# What makes a minibinder better against RimM from Marinimicrobia?

The target is the ribosome maturation factor RimM from a Marinimicrobia bacterium, a protein that helps assemble the small ribosomal subunit. The binder is a 65-residue minibinder. Everything below, the structures and the better-or-worse verdicts alike, was computed; no affinity was measured, so whether any of these designs really binds is unknown.

Target sequence: MNSLTKKIPLGEILKPHGIKGELKILFYNEESKSLQKDQKVFLESPQKNIIEFKIERIFYSFRKNRIKFFDINTINDADDLRGYIVNVDRNDLPKINDSEYYLSDLVGYSLIDKSNNNYGKVTEVLALPANSVLNISKDDKEYLIPLIDDVVLEVDQDQEVIIIDPIEGLFI

Starting design: SDPWLYEMLYRMNQVFKSNGGKMTFEEFKVGVKKVHDLIKDKYPENGYPSEEYIRKIYEAVKLLQ

The predicted pose of the binder on its target:
Amino acid sequence: MNSLTKKIPLGEILKPHGIKGELKILFYNEESKSLQKDQKVFLESPQKNIIEFKIERIFYSFRKNRIKFFDINTINDADDLRGYIVNVDRNDLPKINDSEYYLSDLVGYSLIDKSNNNYGKVTEVLALPANSVLNISKDDKEYLIPLIDDVVLEVDQDQEVIIIDPIEGLFI
Amino acid sequence: SDPWLYEMLYRMNQVFKSNGGKMTFEEFKVGVKKVHDLIKDKYPENGYPSEEYIRKIYEAVKLLQ
Repeated sequence: MNSLTKKIPLGEILKPHGIKGELKILFYNEESKSLQKDQKVFLESPQKNIIEFKIERIFYSFRKNRIKFFDINTINDADDLRGYIVNVDRNDLPKINDSEYYLSDLVGYSLIDKSNNNYGKVTEVLALPANSVLNISKDDKEYLIPLIDDVVLEVDQDQEVIIIDPIEGLFI
Repeated sequence: SDPWLYEMLYRMNQVFKSNGGKMTFEEFKVGVKKVHDLIKDKYPENGYPSEEYIRKIYEAVKLLQ
């Protein structure tokens, strides 16, 4: 399949909520609130199978987000979706200015400092409440870099780089 | 994606915050053991992390405070 249209992961289905098909969901970016009623989404299984659903209802509450899909009406239906990743077409996301980015866009970016030393590439973004943590691969080693202003000085989307201050403790 | 790592970071960040934003590495290791014991049945392929890996988690969570 031609991959000109990207699917962007927004969150993970955690577990059923109640008995009528609602699901607890973890959004990677709690601030975006980009999903809404009647929106088409693509749920990706751990085996990389993709199933299309439409949102019947979404409830945004810090760390207590819930989602209901049309045709998912029982706890058994909901339980089957445990661990699925909720994706959307990138073209369906709100436009953002040059100083903003979606967290999923950072995968593959290189970390450099102001002297242009390379500190590896982002392999994963772990979206925690309030802040995210970048999982970085450098020389086959893993590093966990908080996405905080003290560490992340600039994100350059054109060059696909993240400019960091490599403060003590980051690369241990 | 590593869901064990996500949940460990999530829970240990909360533990760190509940301790007033200050924990020694030794206290953090005790917390990691308790959290791992609580969640390990959900992630059977994740063994108990090495001390080196716990240090990586500790430094990241400390900076999040």

In the starting model, two binder helices lay against the target. Helix 1 placed L5, Y6 and L9 on a greasy strip formed by the target's L126, L128 and L144, with Y10 against P129. Y6 also hydrogen-bonded to the backbone of A127, and just before the helix the backbone of D2 did the same with E124. Helix 3 set Y53 and K56 at the target's E142, R55 and E59 near I172, and A60, L63 and L64 around P146.

Each candidate below changed the best design so far, and was compared with it.

## L5Y/L63A

L5 touched the target's L126 and L144, while L63 sat against P146 and I167. The swaps put a larger, aromatic side chain at 5 and a much smaller one at 63.

This candidate ranked far worse, and the best design so far stayed as it was. The model gave no trustworthy placement, so the new contacts are unknown. Alanine probably fills less of the space by P146, but the pair can't be separated.

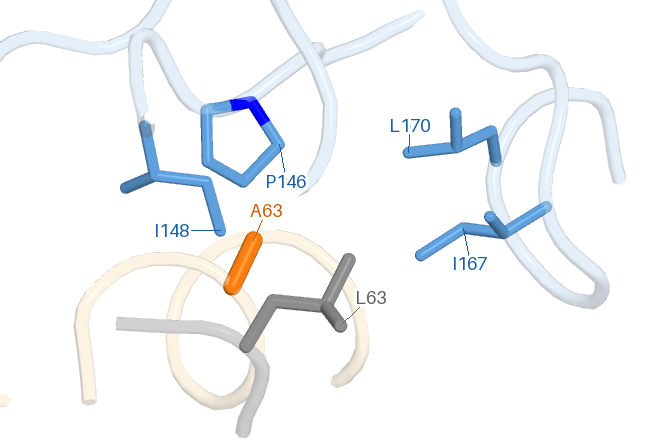
Close-up of L63A laid onto the earlier design's pose, with the old side chain gray, the new one orange and target residues P146, I148, I167 and L170 blue. The close-ups each come from a single predicted structure, whose polar contacts are dashed; the text goes by what most predictions agree on, which may be fewer bonds.

## D2L/L5I/L64K

D2 held E124 through its own backbone, L5 touched L126 and L144, and L64 rested on N131 and P146. Two of the swaps brought in greasy residues; the third put a positive charge at 64.

Predicted binding was greatly reduced, and none of the three was kept. With no reliable pose, nothing can be said about the new contacts. A charged lysine likely suits the space beside P146 poorly, though any of the three may have done the harm.

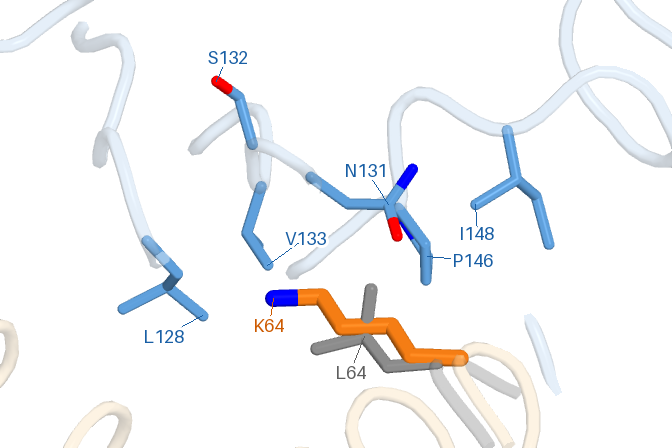
Close-up of L64K laid onto the earlier design's pose, with target residues L128, N131, S132, V133, P146 and I148.

## Y6W/L63K

Y6 lay on L126 and L128, and its side chain hydrogen-bonded to the backbone of A127. L63 covered P146 and I167. One swap exchanged one aromatic for a bigger one; the other traded a greasy side chain for a charged one.

The pair was predicted to be severely damaging, so the best design so far was unchanged. Its interface could not be modelled with confidence. Tryptophan lacks tyrosine's hydroxyl, and lysine brings charge to a greasy contact; either could plausibly account for the drop.

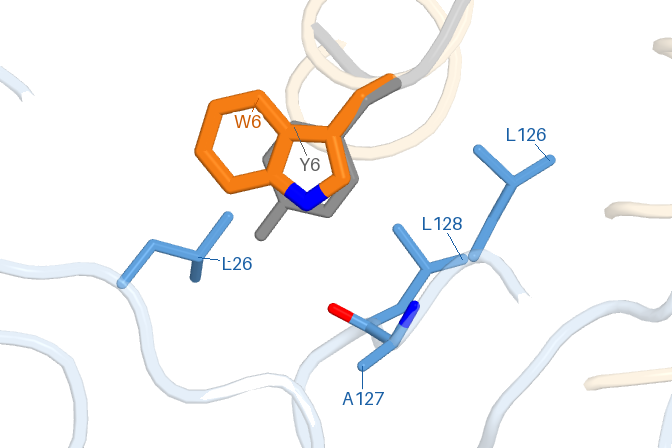
Close-up of Y6W laid onto the earlier design's pose, with target residues L26, L126, A127 and L128.

## Q14N/I57V/L63E

Q14 had no lasting contact with the target, and I57 only grazed L144. L63 again sat on P146 and I167, and here it became a negatively charged glutamate.

This candidate ranked worse, and all three swaps were dropped. The new contacts were not resolved. L63E is the most suspect change, since it puts a charge where a greasy side chain had been, but that remains an inference.

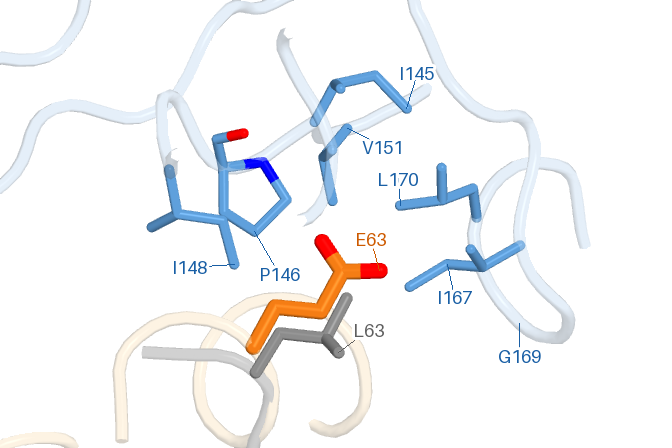
Close-up of L63E laid onto the earlier design's pose, with target residues I145, P146, I148, V151, I167, G169 and L170.

## N19K/E52I

Neither N19 on helix 1 nor E52 on helix 3 had a lasting contact with the target. The swaps gave position 19 a positive charge and replaced the acid at 52 with a greasy residue.

The candidate was predicted to bind more tightly, and both swaps were carried forward. Neither new residue made a lasting contact of its own, though A60 now touched the target's L144. That small gain doesn't fully explain the result.

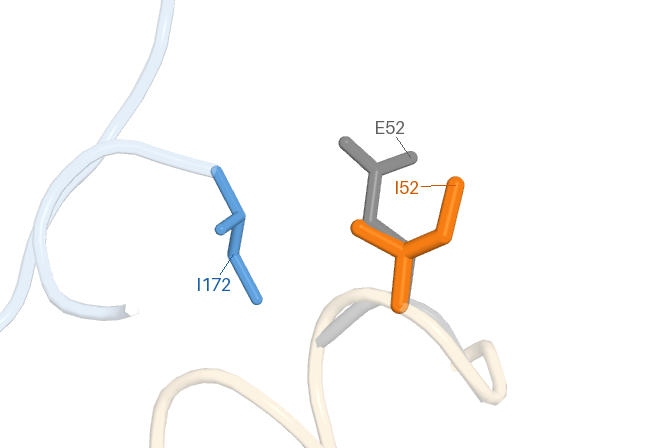
Close-up of E52I, the old binder laid onto the new pose, with target residue I172.

## Y53N/K56W

Y53 touched E142 and hydrogen-bonded to it. K56 hydrogen-bonded to the backbone of E142 and leaned on I172. The swaps offered a small polar side chain at 53 and a large aromatic one at 56.

Predicted binding was strongly diminished, and the best design so far held its place. The model was unsure where this version would sit. Tryptophan can't replace lysine's charge, and asparagine is much smaller than tyrosine, so both anchors at E142 may have suffered.

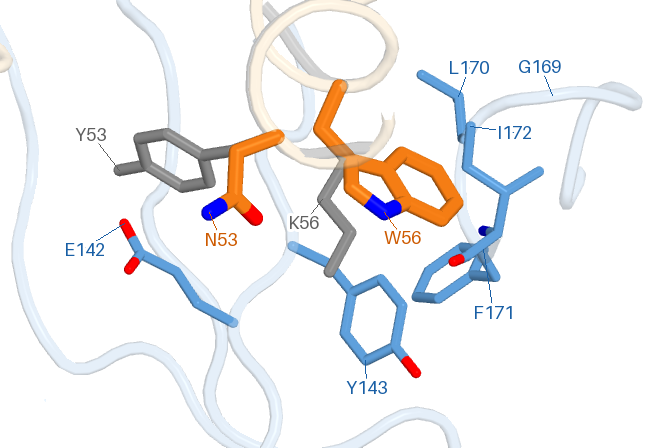
Close-up of K56W and Y53N laid onto the earlier design's pose, with target residues E142, Y143, G169, L170, F171 and I172.

## Y53Q/L64F

Y53 had the same contact and hydrogen bond with E142, and L64 still touched N131 and P146. Here 53 became a neutral amide and 64 a bulky aromatic.

The candidate ranked worse, and neither swap was kept. F64 reached more of the target: N131, S132, V133, P146 and I148. N13 also gained a hydrogen bond to N131, and Y6 a contact with A127. But Q53 made no lasting contact, L9 lost L126, and I57 and A60 both lost L144. The wider reach of phenylalanine probably didn't repay those losses.

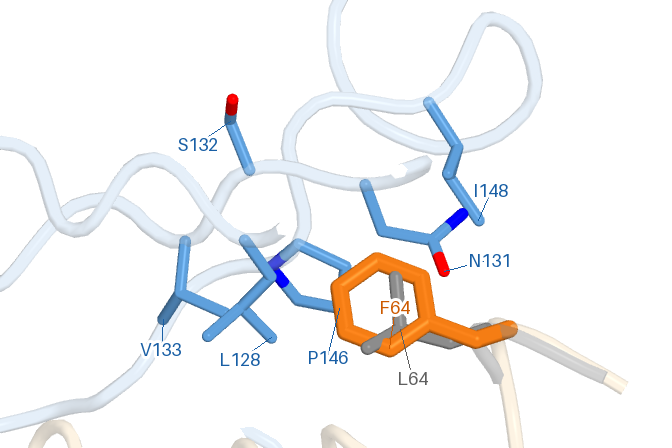
Close-up of L64F, the old binder laid onto the new pose, with target residues L128, N131, S132, V133, P146 and I148.

## E7K/L9S

E7 had no lasting contact with the target. L9 was buried against L126, L128 and V133. The swaps reversed the charge at 7 and put a small polar serine at 9.

This pair was predicted to bind far more weakly, and the best design so far stood. No dependable pose came out of the model. Serine is too small and polar to replace leucine's greasy contact, which is the likelier cause, although E7K was never tried alone.

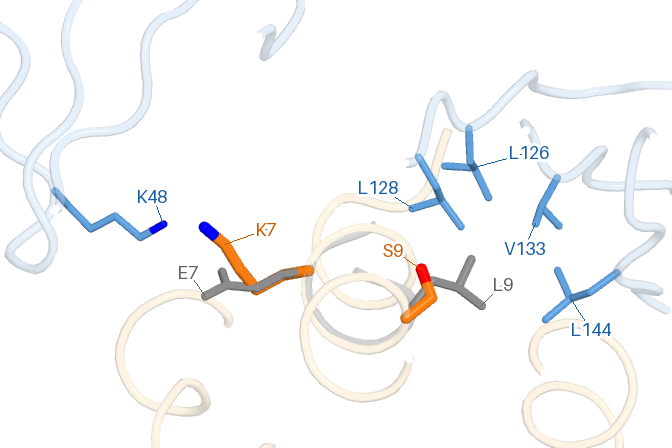
Close-up of L9S and E7K laid onto the earlier design's pose, with target residues K48, L126, L128, V133 and L144.

## Y53V/K56V

Both residues that met E142 were changed again: Y53, with its contact and hydrogen bond, and K56, with its hydrogen bond to the E142 backbone and its contact with I172. Both became valine.

The outcome was much worse, and neither valine was retained. The new interface stayed undefined. Valine's side chain can't hydrogen-bond, so both links to E142 would be expected to vanish.

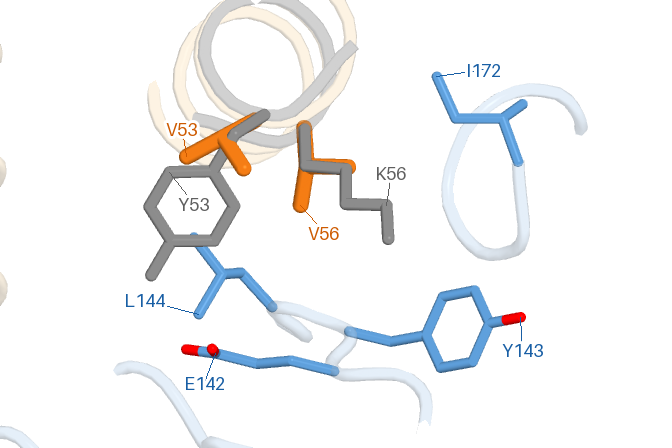
Close-up of K56V and Y53V laid onto the earlier design's pose, with target residues E142, Y143, L144 and I172.

## Y6E/Y53V

Y6 touched L126 and L128 and hydrogen-bonded to the backbone of A127; Y53 paired with E142. The swaps put a negative charge at 6 and a greasy valine at 53.

Predicted binding fell sharply, leaving the best design so far in place. The model could not place this version reliably. A charged side chain at 6 would sit poorly against two leucines, and valine gives up the hydrogen bond at 53; the two effects can't be told apart.

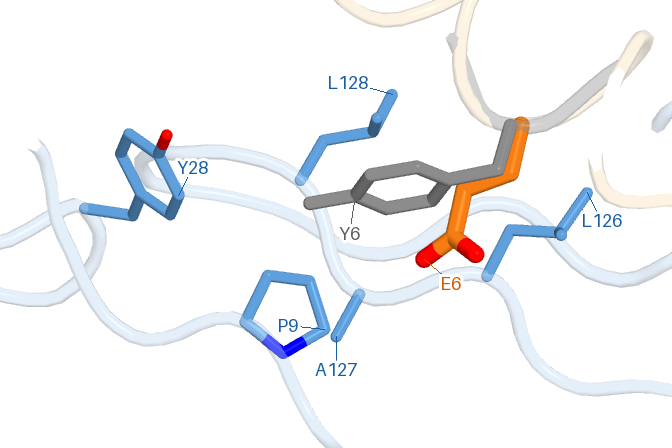
Close-up of Y6E laid onto the earlier design's pose, with target residues P9, Y28, L126, A127 and L128.

## D2Y/L5T

D2 held E124 through its backbone, and L5 touched L126 and L144. The first swap added a large aromatic side chain, and the second shortened a greasy one and made it more polar.

Together they were predicted to be tolerated: the ranking was about the same, and the best design so far was kept without them. Y2 touched E124 and L126, while T5 kept only L144. Tyrosine's added contact may have offset what threonine gave up.

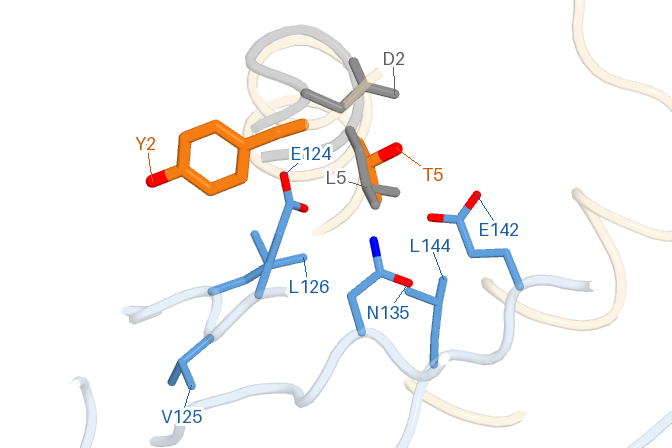
Close-up of L5T and D2Y, with target residues E124, V125, L126, N135, E142 and L144.

## L5F

This swap came alone. L5 touched L126 and L144, and phenylalanine is also greasy, but larger and aromatic.

It ranked far worse and was not kept. The model did not commit to a pose, so the new contacts are unknown. Because nothing else changed, the loss belongs to this swap. Greasiness was preserved, so size or shape is the likely problem.

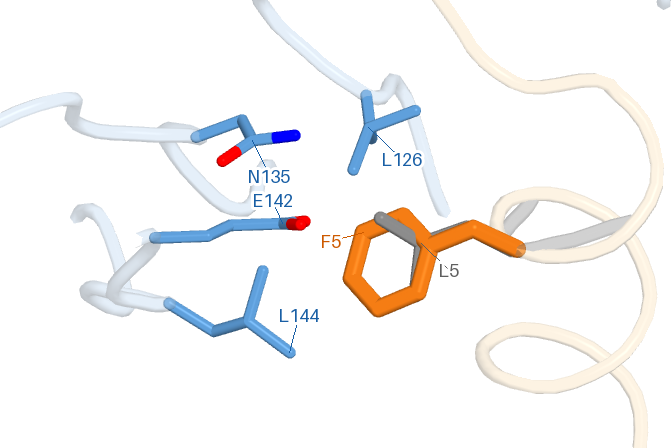
Close-up of L5F laid onto the earlier design's pose, with target residues L126, N135, E142 and L144.

## Y53R

Another single swap. Y53 touched and hydrogen-bonded to the target's E142, and arginine put a positive charge there instead.

Predicted binding improved, and R53 was carried forward. It formed a salt bridge with E142, and the attraction of opposite charges is the natural explanation. One drawback appeared: the binder's D2 now sat close to E142, which carries the same negative charge.

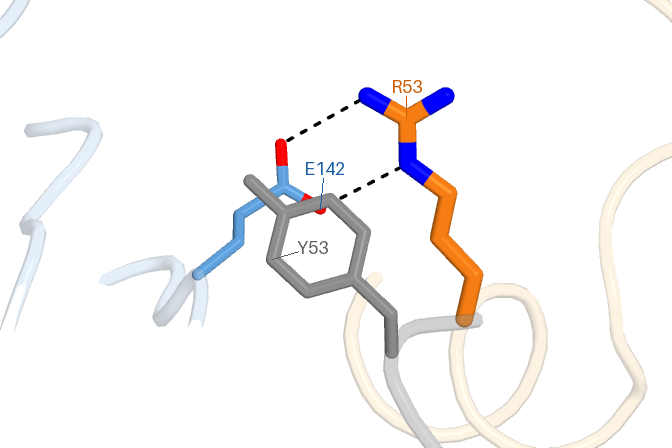
Close-up of Y53R, with target residue E142.

## D37N/E59M/A60V

D37, on helix 2, had no lasting contact with the target. E59 touched G169, and A60 touched P146. The swaps removed two negative charges and enlarged the small side chain at 60.

The trio was predicted to be advantageous, and all three swaps were kept. N37 still touched nothing lasting, and M59 stayed on G169. V60 reached V133 and L144 as well as P146, while L9 lost L126. Valine's extra greasy bulk probably helped, but the share of each swap is unknown.

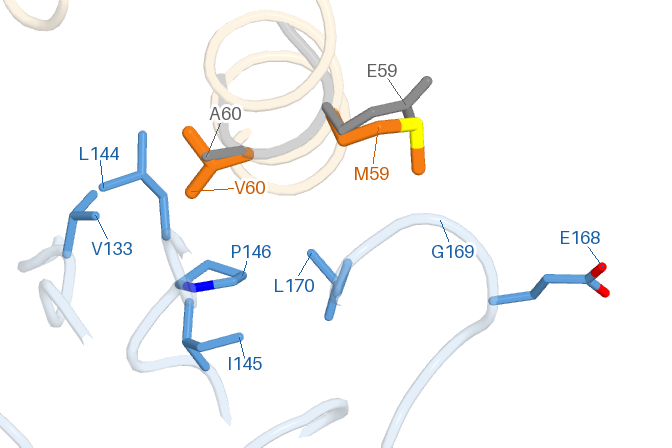
Close-up of A60V and E59M, with target residues V133, L144, I145, P146, E168, G169 and L170.

## L9Q/R53K

L9 now touched L128 and V133, and R53 held its salt bridge with E142. Glutamine made position 9 polar, while lysine kept the positive charge at 53.

This candidate ranked far worse, and the best design so far was untouched. Its contacts could not be modelled confidently. Since lysine keeps the charge, the polar side chain at 9 is the more obvious suspect, but R53K can't be cleared.

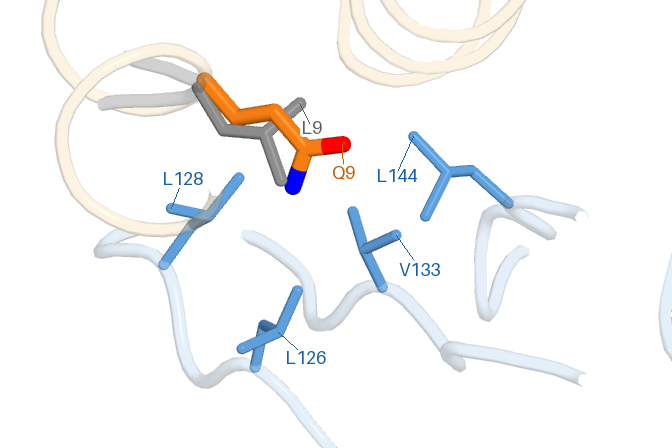
Close-up of L9Q laid onto the earlier design's pose, with target residues L126, L128, V133 and L144.

## K56Q/L64I

K56 hydrogen-bonded to the backbone of E142 and touched Y143 and I172. L64 touched N131 and P146. Glutamine is neutral but can still hydrogen-bond, and isoleucine is as greasy as leucine with a different shape.

The pair was predicted to boost binding, and both swaps were kept. Q56 held the backbone of E142, added a hydrogen bond to that of I172, and stayed against I172's side. I64 kept N131 but lost P146, and D2 no longer crowded E142. The extra hydrogen bond is a plausible reason, though L64I came with it.

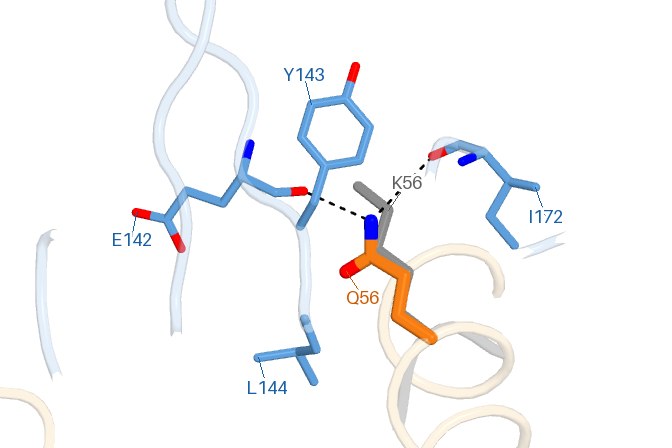
Close-up of K56Q, the old binder laid onto the new pose, with target residues E142, Y143, L144 and I172.

## The final design

The last candidate was the overall best, and ranked far better than the starting design. It carries N19K, D37N, E52I, Y53R, K56Q, E59M, A60V and L64I.

Final design: SDPWLYEMLYRMNQVFKSKGGKMTFEEFKVGVKKVHNLIKDKYPENGYPSEIRIRQIYMVVKLIQ

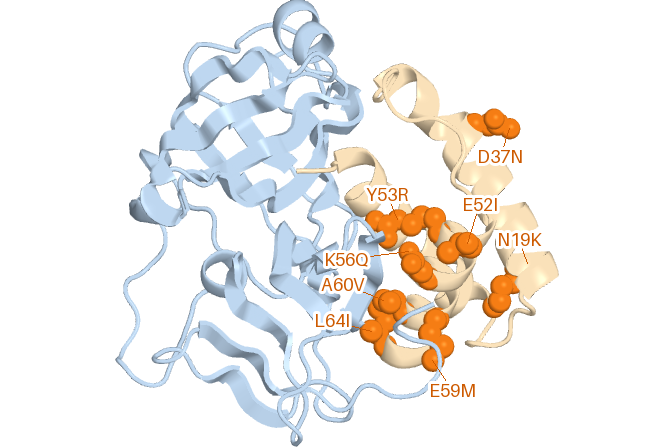
The whole final complex, with the target pale blue, the binder pale orange and the side chains that differ from the start shown as orange spheres.

## What this target wants from a binder

The predictions favor a greasy face on helix 1. Leucine at 5 suits L126 and L144: phenylalanine alone was badly damaging there, and threonine was tolerated only alongside D2Y. Leucine at 9 also looks worth keeping, since serine and glutamine both appeared in much weaker pairs. So does tyrosine at 6, which combines greasy contact with a hydrogen bond to A127's backbone; tryptophan and glutamate both fared badly, though never alone.

On helix 3, the clearest lesson is a positive charge facing E142, where arginine at 53 improved the prediction by itself. Neutral replacements there appeared only in losing pairs, and lysine remains unresolved. Position 56 seems to want a side chain that can hydrogen-bond to the target's backbone, as lysine and glutamine did.

Around P146, the predictions favor greasy side chains of moderate size: leucine at 63, valine at 60, and leucine or isoleucine at 64. Alanine, lysine and glutamate at 63 all sat in losing combinations, as did lysine and phenylalanine at 64.

What to avoid, then, is charge or polarity against the greasy strip, a bulky aromatic at 5, and the loss of the partners for E142. N19K and E52I are a reminder that a predicted gain can come from residues that never touch the target, for reasons the contacts don't show.